# Interface mutations in a minibinder against a glutathione-dependent peroxiredoxin

The starting design is a 79-residue minibinder that lays its β-strands against a glutathione-dependent peroxiredoxin from Gammaproteobacteria. Nothing here is measured: every structure and every change in binding is a computed prediction.

Target sequence: MLFAVPGAFTPTCSAKHLPGYVEHFEQFRKRGIEVLCTAVNDPFVMQAWGRSQLIPDGLHLLPDGNAELARALGLEIDASGSGMGLRSRRYALYADDAVVKALFVEEPGEFKVSAADYVLQHLPD

Starting binder: QSAASPALAARVRRARERGEGVRVYLLVRTRKELRLYRIDVTDEPDVTLEELRRRAVELVRRDGDEVVMKGILVLARAR

Modelled complex:
Amino acid sequence: MLFAVPGAFTPTCSAKHLPGYVEHFEQFRKRGIEVLCTAVNDPFVMQAWGRSQLIPDGLHLLPDGNAELARALGLEIDASGSGMGLRSRRYALYADDAVVKALFVEEPGEFKVSAADYVLQHLPD
Amino acid sequence: QSAASPALAARVRRARERGEGVRVYLLVRTRKELRLYRIDVTDEPDVTLEELRRRAVELVRRDGDEVVMKGILVLARAR
Repeated sequence: MLFAVPGAFTPTCSAKHLPGYVEHFEQFRKRGIEVLCTAVNDPFVMQAWGRSQLIPDGLHLLPDGNAELARALGLEIDASGSGMGLRSRRYALYADDAVVKALFVEEPGEFKVSAADYVLQHLPD
Repeated sequence: QSAASPALAARVRRARERGEGVRVYLLVRTRKELRLYRIDVTDEPDVTLEELRRRAVELVRRDGDEVVMKGILVLARAR
């Protein structure tokens, strides 16, 4: 399971999205599902954000600082209006045996379908 | 061929000195689907990101598909 946030240290990301995956981390682990978090931030920002959060061993924060991943998905956004530059949309991606089986993309300003509890109930078999 | 000059080999050697592994996550968008490869490179200290990309392109072509876009994430993991 790879989930993406528009930015490290942003309000919903720090208060809801990442904490939700931390809370449900053992449910993913018991199913043999790795949990990865990405954002369009440099490695130093991502490391500092990880230290500000209570991250379990095995939940990985992976910087996409050049937006390579976001562009490959076609999920980049121009957040220049907020002073954030190029960022990603909020989403969650489930892969099994290298095949992406589900992609949960949020509508702008929404936080529902990419949340840990939602994706756990909607994983394809 | 090389959009970035990867320091992957140096990162793998450094991780091995600490008793750690290195894992690469490579997202591939094809004409037909999305793939997310998980590649353990702990025992491949000289492998480049360019070579990992070539391996993914070959696997996709062998399935009768074509790579459109590639993204990369790199992780050093604890033991």

On the binder's first strand, R23 forms a salt bridge with target E34, while Y25 hydrogen-bonds to that glutamate and rests on target L36 and L62. Binder L27 meets a helical patch made of target L69, A72 and L73. On the second strand, binder L34 and L36 make backbone hydrogen bonds with target V100 and A98, respectively, and binder R38 also pairs with target E34. Toward the binder's C-terminus, M69 touches target A72, L73 lies against target L62, D64 and L69, and L75 covers target H60 and L62.

Below, residues belong to the binder unless marked as the target's. Each candidate is built on the running best and compared with it.

## The binder's sheet and its loops

Bearing L27->A/R38->M/L73->W, the binder is predicted to bind the target far less strongly. Alanine only grazes target L69 where leucine spans the helical patch, and methionine cannot keep the salt bridge to target E34. The tryptophan lies on target E68 and A72, away from the surface that binder L73 occupies. R35 gains a contact with target A98. Lost nonpolar packing and lost charge pairing are both plausible causes, but their shares cannot be separated. The starting design remains the running best.

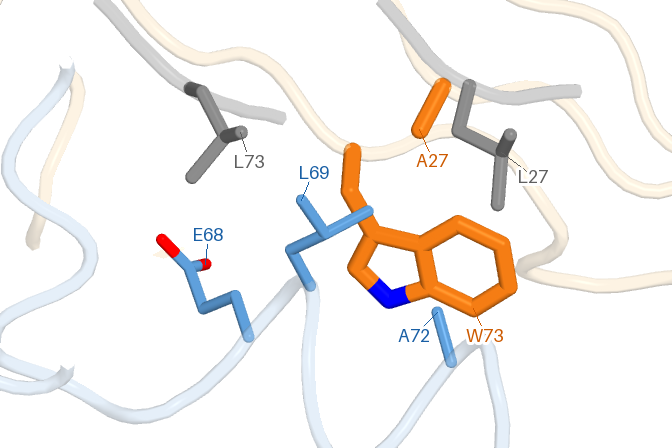
L73->W and L27->A with target E68, L69 and A72, the old binder overlaid on the new pose; old side chains are gray, new ones orange and target residues blue. Dashes in these pictures mark polar contacts in a single prediction; a bond that most other predictions lack is treated as absent in the text.

With V47->I, predicted binding holds about steady. Position 47 lies in a loop, and neither residue makes lasting contact with the target, so the extra carbon apparently has nothing to engage. The mutation is not carried forward.

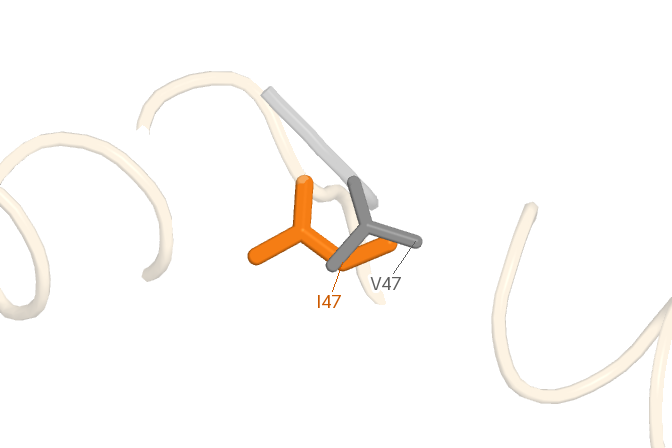
V47->I, with no target residue near enough to be drawn.

The R29->N/Y37->H/M69->I variant is expected to bind much less strongly. R29, on the first strand, brushes target A72, L73 and G74, whereas the shorter asparagine has no stable partner. Histidine keeps the tyrosine's contact with target A98, but isoleucine at loop position 69 loses target A72, and L34 comes off target L73. The losses cluster around the helical patch, which suggests poorer coverage there without singling out one mutation.

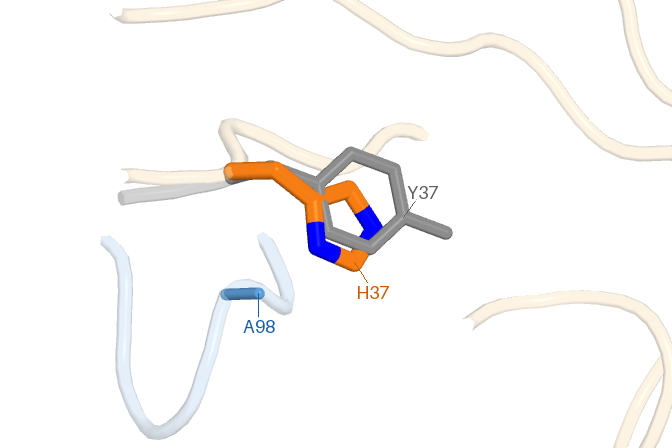
Y37->H beside target A98.

If E33->M/L36->M/I72->R is introduced, the target is predicted to find the binder a looser partner. M33, in a loop, settles on target V99, which the glutamate only skims. M36 keeps its backbone bond to target A98 and reaches target L93. On the third strand, R72 leans on target A72, replacing the isoleucine's faint contact with target E68. These added contacts do not explain the decline.

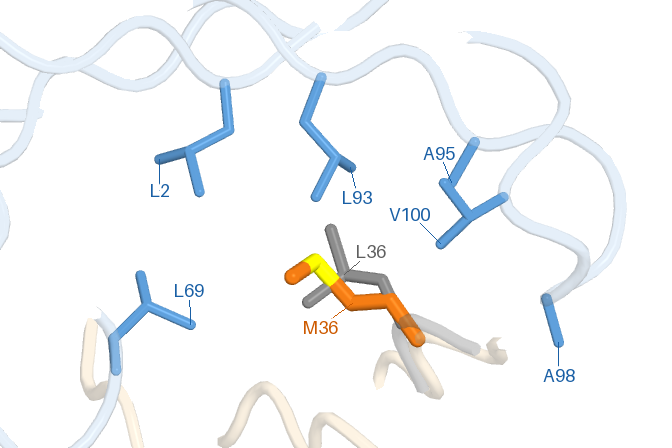
Binder L36->M among target L2, L69, L93, A95, A98 and V100.

The L27->F variant, modelled in complex with the target, appears to be a far weaker binder. The ring still meets target L69 and L73, but it exchanges target A72 for target L93, and the binder shifts position. Both side chains are nonpolar, so the likely problem is shape: a broad, rigid ring may not fit where leucine does without displacing the sheet.

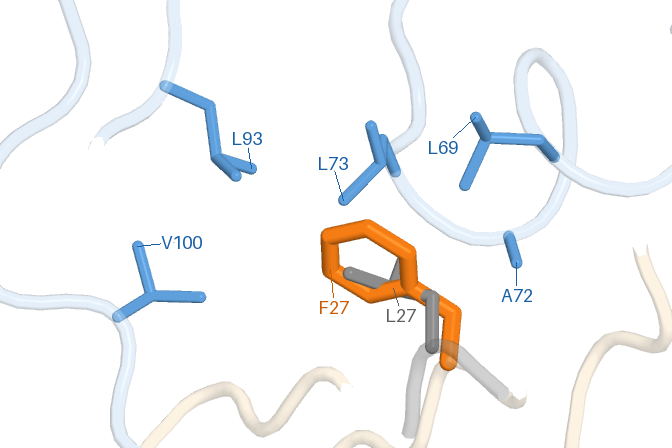
L27->F with target L69, A72, L73, L93 and V100.

The mutation Y25->H makes the binder's predicted hold on the target far looser. Tyrosine combines a hydrogen bond to target E34 with ring packing on target L36 and L62. The histidine variant cannot be placed reliably on the target, so its contacts are unknown. A smaller, more polar ring presumably cannot serve both the glutamate and the leucines.

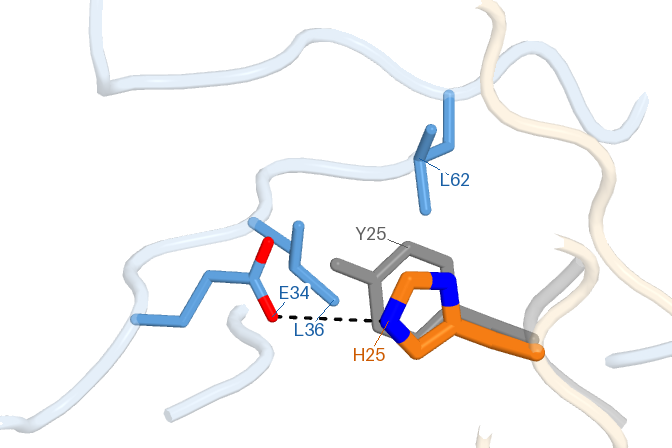
Y25->H with target E34, L36 and L62.

Bearing G71->W, the binder is computed to bind less strongly. The loop glycine sits just within reach of target E68, L69 and A72. Tryptophan presses on target A72, but L27 and M69 both lose that residue, and L34 loses target L73. Although R35 picks up target A98, the bulky indole seems to win its own contact at its neighbours' expense. The running best is still the starting design.

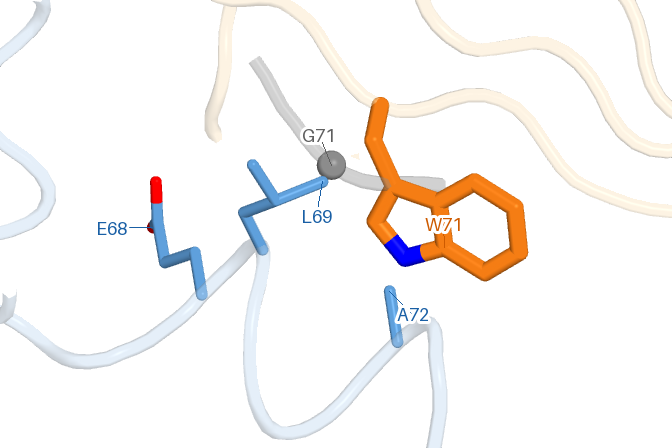
G71->W next to target E68, L69 and A72.

## The C-terminal tail, the paired strand and the E34 site

With R77->P, predicted binding improves. The arginine has no settled contact, whereas proline rests on target L62. The binder shifts, and the A78 backbone forms a hydrogen bond with that of target L61. Binder L73 adds target E68 and L75 adds target L69, while L27 and M69 leave target A72 and L34 leaves target L73. Proline restricts backbone rotation and may hold the tail in a shape suited to the target's strand. The same losses at the helical patch occur with G71->W, but here the gains appear to outweigh them. This candidate becomes the running best.

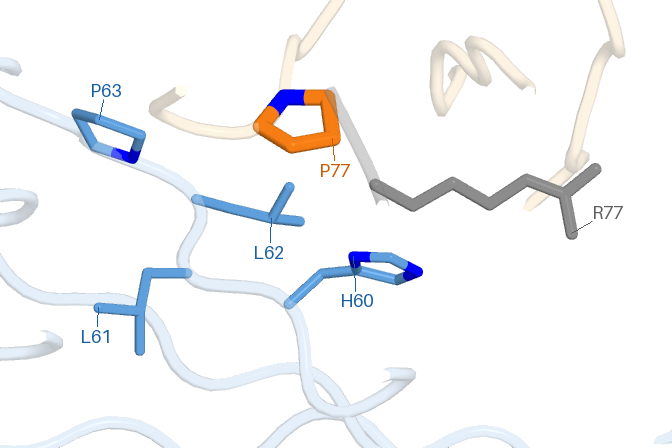
R77->P with target H60, L61, L62 and P63, the old binder overlaid on the new pose.

The Q1->N/R35->L/R38->H variant is expected to bind less strongly than the running best. The N-terminal residue gives up a marginal contact with target E68. On the second strand, L35 lies against target A98 and V99, where the arginine only brushes target A98 and V100. H38 hardly reaches target E34, and the salt bridge is gone. A short, mostly neutral histidine is a poor substitute for arginine beside a carboxylate, although the other mutations may also contribute.

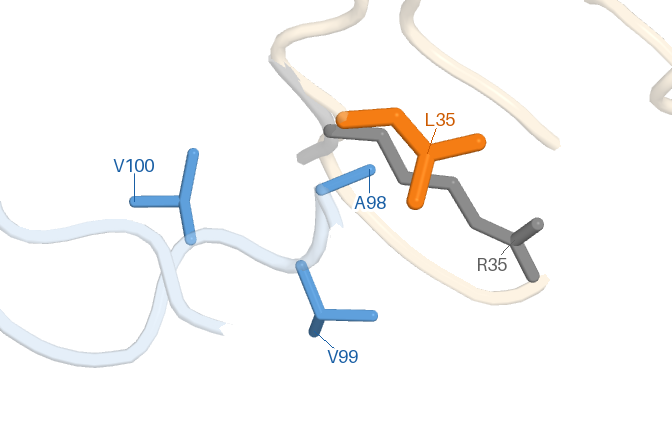
R35->L alongside target A98, V99 and V100.

If A78->P is introduced, the binder is predicted to become a looser partner. Proline keeps the alanine's contact with target P63 and adds target P43, but the backbone bond to target L61 disappears. Proline has no amide hydrogen and adopts few backbone conformations, either of which could disrupt the pairing. The extra packing apparently does not compensate.

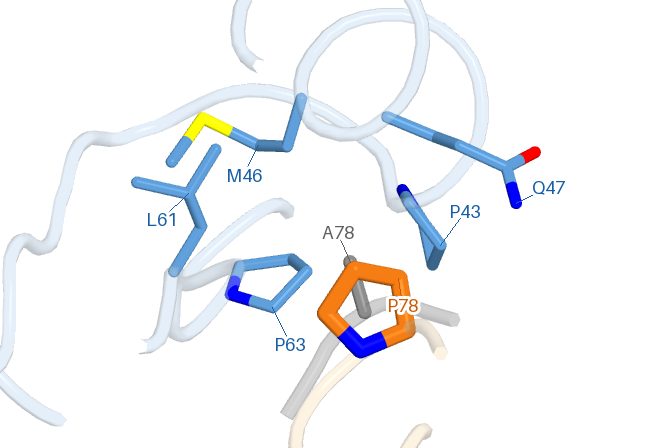
A78->P with target P43, M46, Q47, L61 and P63.

Modelled with the target, the L34->Y/R35->L/A78->Y variant looks like a much weaker binder. Y34 preserves both the packing and the backbone bond at target V100 and also reaches target L73, while L35 meets target V99. Y78, however, loses the bond to target L61 and the contact with target P63. Elsewhere, L75 leaves target L62, and R29 loses the hydrogen bond it makes to the backbone of target A72 in the running best. Release of the tail is a plausible cause, but no mutation is isolated.

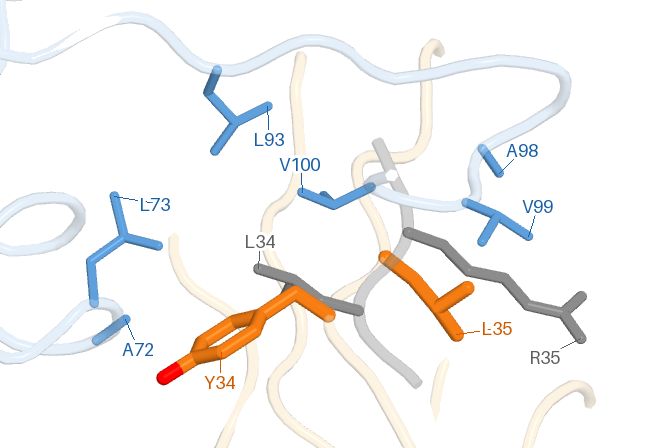
L34->Y and R35->L with target A72, L73, L93, A98, V99 and V100.

The mutation R79->Y leaves the computed hold on the target about as tight as before. At the end of the tail, tyrosine lies against target Q47, which the arginine only grazes, and binder L36 gains target L2. These additions bring no evident benefit, perhaps because a terminal residue tends to stay mobile. The running best keeps R79.

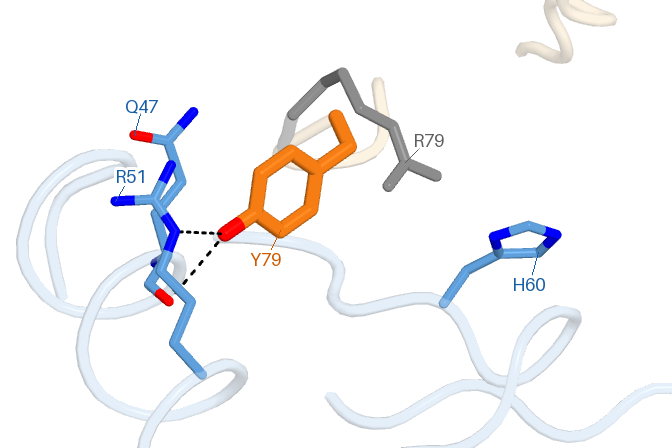
R79->Y near target Q47, R51 and H60.

Bearing R35->M, the binder is predicted to bind less strongly. Methionine sits against target A98 and V99, a closer engagement than the arginine's light touch on target A98 and V100, so the contacts do not account for the result. Arginine may offer a longer-range attraction to nearby target D97, or may simply suit a partly exposed site. Either reading is consistent with the declines in both candidates containing R35->L.

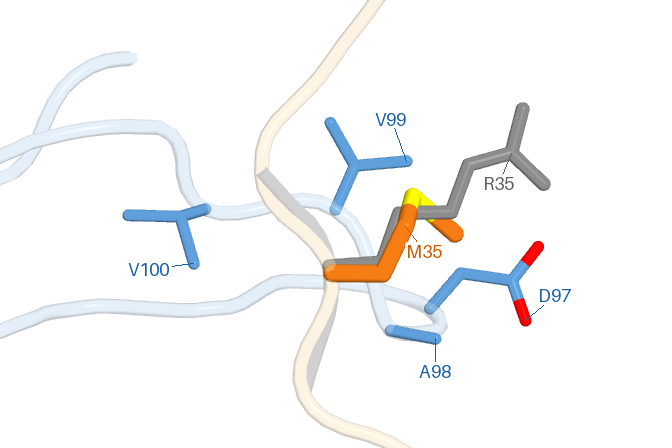
R35->M with target D97, A98, V99 and V100.

With R23->W/P77->F/R79->M, predicted binding weakens sharply. W23 rests on target H60 in place of the salt bridge to target E34, and Y25 loses its packing against that glutamate. F77 touches target L62 as proline does, yet A78 loses both its bond to target L61 and its contact with target P63. M79 only skims target H60. The E34 site and the tail are both disturbed, and either could contribute to the drop.

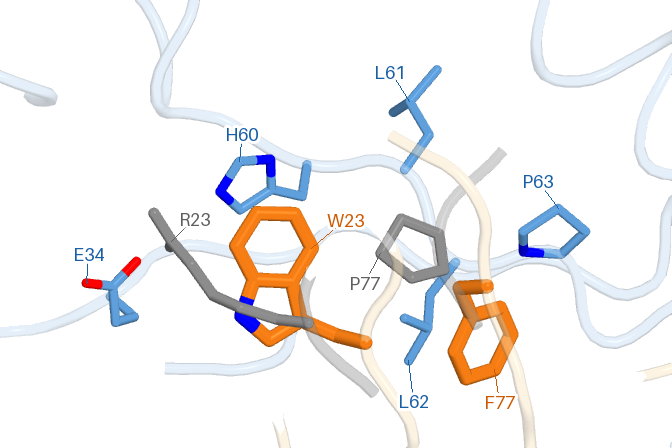
P77->F and R23->W with target E34, H60, L61, L62 and P63.

The R23->H/Y25->N/A78->W variant is expected to bind far less strongly. In the running best, R23 and Y25 engage target E34, Y25 also covers target L36 and L62, and A78 ties the tail to target L61 and P63. No dependable bound arrangement emerges for the variant, so its new contacts cannot be read. The result resembles that of Y25->H and fits a need for the tyrosine, though the other mutations may add to the loss.

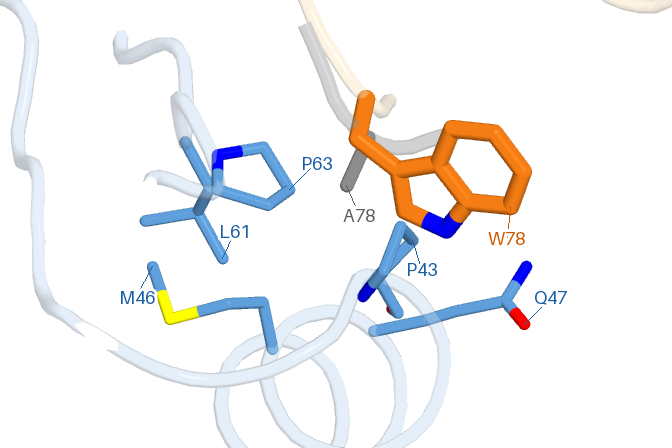
A78->W with target P43, M46, Q47, L61 and P63.

## The third strand and its flanking residues

If K70->R/V74->L/L75->I is introduced, the target is predicted to find the binder a tighter partner. Position 70 stays clear of the target with either residue. V74 has no lasting contact, but L74 lies on target L62 and L69, the surface previously held by L75, while I75 only brushes target L62 and P63. Binder L73 leaves target E68 and L69, and P77 leaves target L62. In return, L34 regains target L73, M69 regains target A72, and binder L36 meets target L2.

The transfer of packing from position 75 to 74 suggests that the strand reseats in a way that suits the rest of the sheet, although no mutation is tested alone. All three join P77 in the new running best.

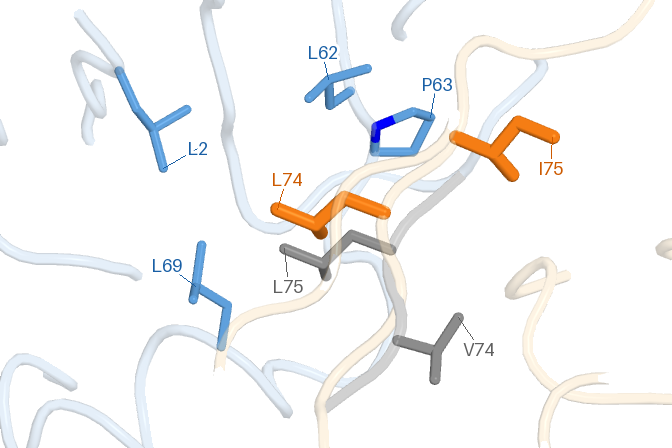
L75->I and V74->L with target L2, L62, P63 and L69, the old binder overlaid on the new pose.

The I72->V variant, modelled in the complex, seems a weaker binder. In the running best, I72 lies across target E68, L69 and A72. Valine, one carbon smaller, keeps target E68 and L69 but falls short of target A72. Both residues are β-branched and suit a strand, so the lost reach is the likely cause. I72 is retained.

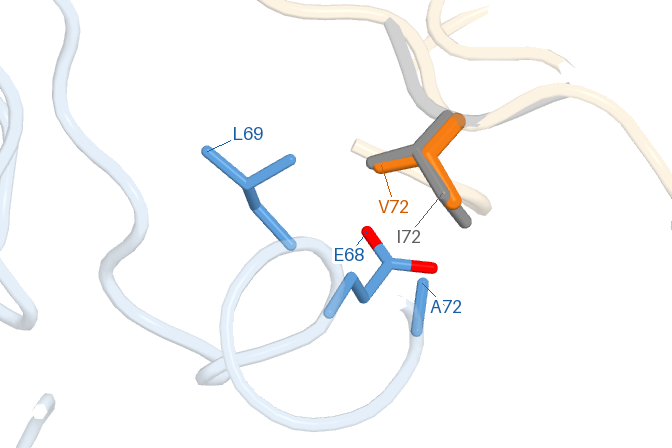
I72->V with target E68, L69 and A72.

The combination Q1->R/I72->V/A76->P leaves the predicted hold on the target roughly unchanged. Neither residue at position 1 engages the target, and V72 again misses target A72. P76 rests on target L62, where alanine only grazes target L61 and L62. R79 now hydrogen-bonds to the backbone of target P56 and D57 and lies against the latter, while P77 loses target P43. Because I72->V alone is unfavorable, the other mutations appear to offset it, possibly through the tail. The candidate is not carried forward.

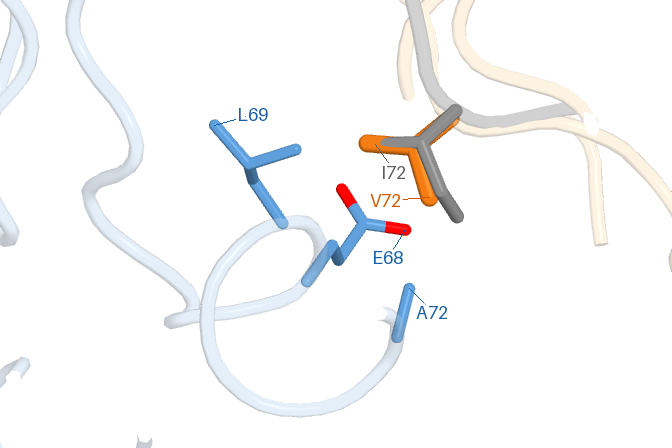
I72->V, as part of Q1->R/I72->V/A76->P, with target E68, L69 and A72.

## The whole interface

The best design overall carries K70->R/V74->L/L75->I/R77->P. It is predicted to bind far better than the starting design, and its interface is modelled with confidence.

Final binder: QSAASPALAARVRRARERGEGVRVYLLVRTRKELRLYRIDVTDEPDVTLEELRRRAVELVRRDGDEVVMRGILLIAPAR

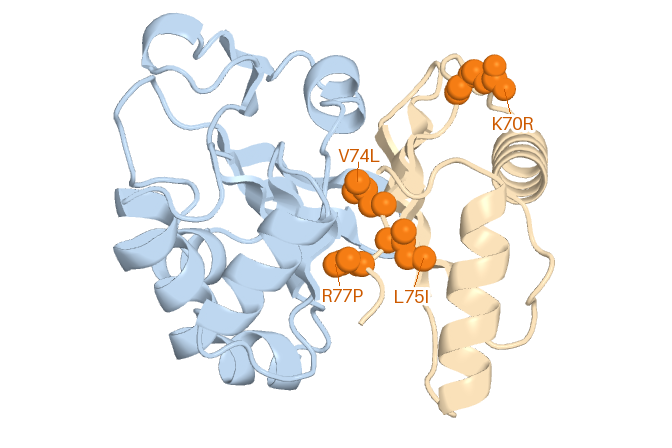
The final complex, with the target in pale blue, the binder in pale orange and the side chains that differ from the start as orange spheres.

Against this target, the predictions favor a closely fitted nonpolar surface bordered by specific polar contacts. Around target E34, they favor arginines at binder positions 23 and 38 for charge pairing, and tyrosine at 25 to hydrogen-bond while covering target L36 and L62. The evidence for tyrosine includes a single mutation, whereas the arginines are replaced only in combinations.

On the target's helical patch and neighbouring L62, the preferred binder side chains are medium-sized and aliphatic: leucine at 27, isoleucine at 72 and, as part of a combined change, leucine at 74. M69 and R29 add contacts to target A72. The second strand pairs through the backbones of L34 and L36 with target V100 and A98, and arginine is favored over a nonpolar residue at 35. In the tail, the predictions favor proline at 77 and alanine at 78. In the final design, P77 rests on target P43 and P63, and the A78 backbone hydrogen-bonds to target Q47.

The predictions argue against bulky rings at 27 and 71, a shorter side chain at 72 without compensation, proline at 78, and removal of the partners of target E34. Extra contacts alone are a poor guide, since several candidates add them with no predicted gain in binding.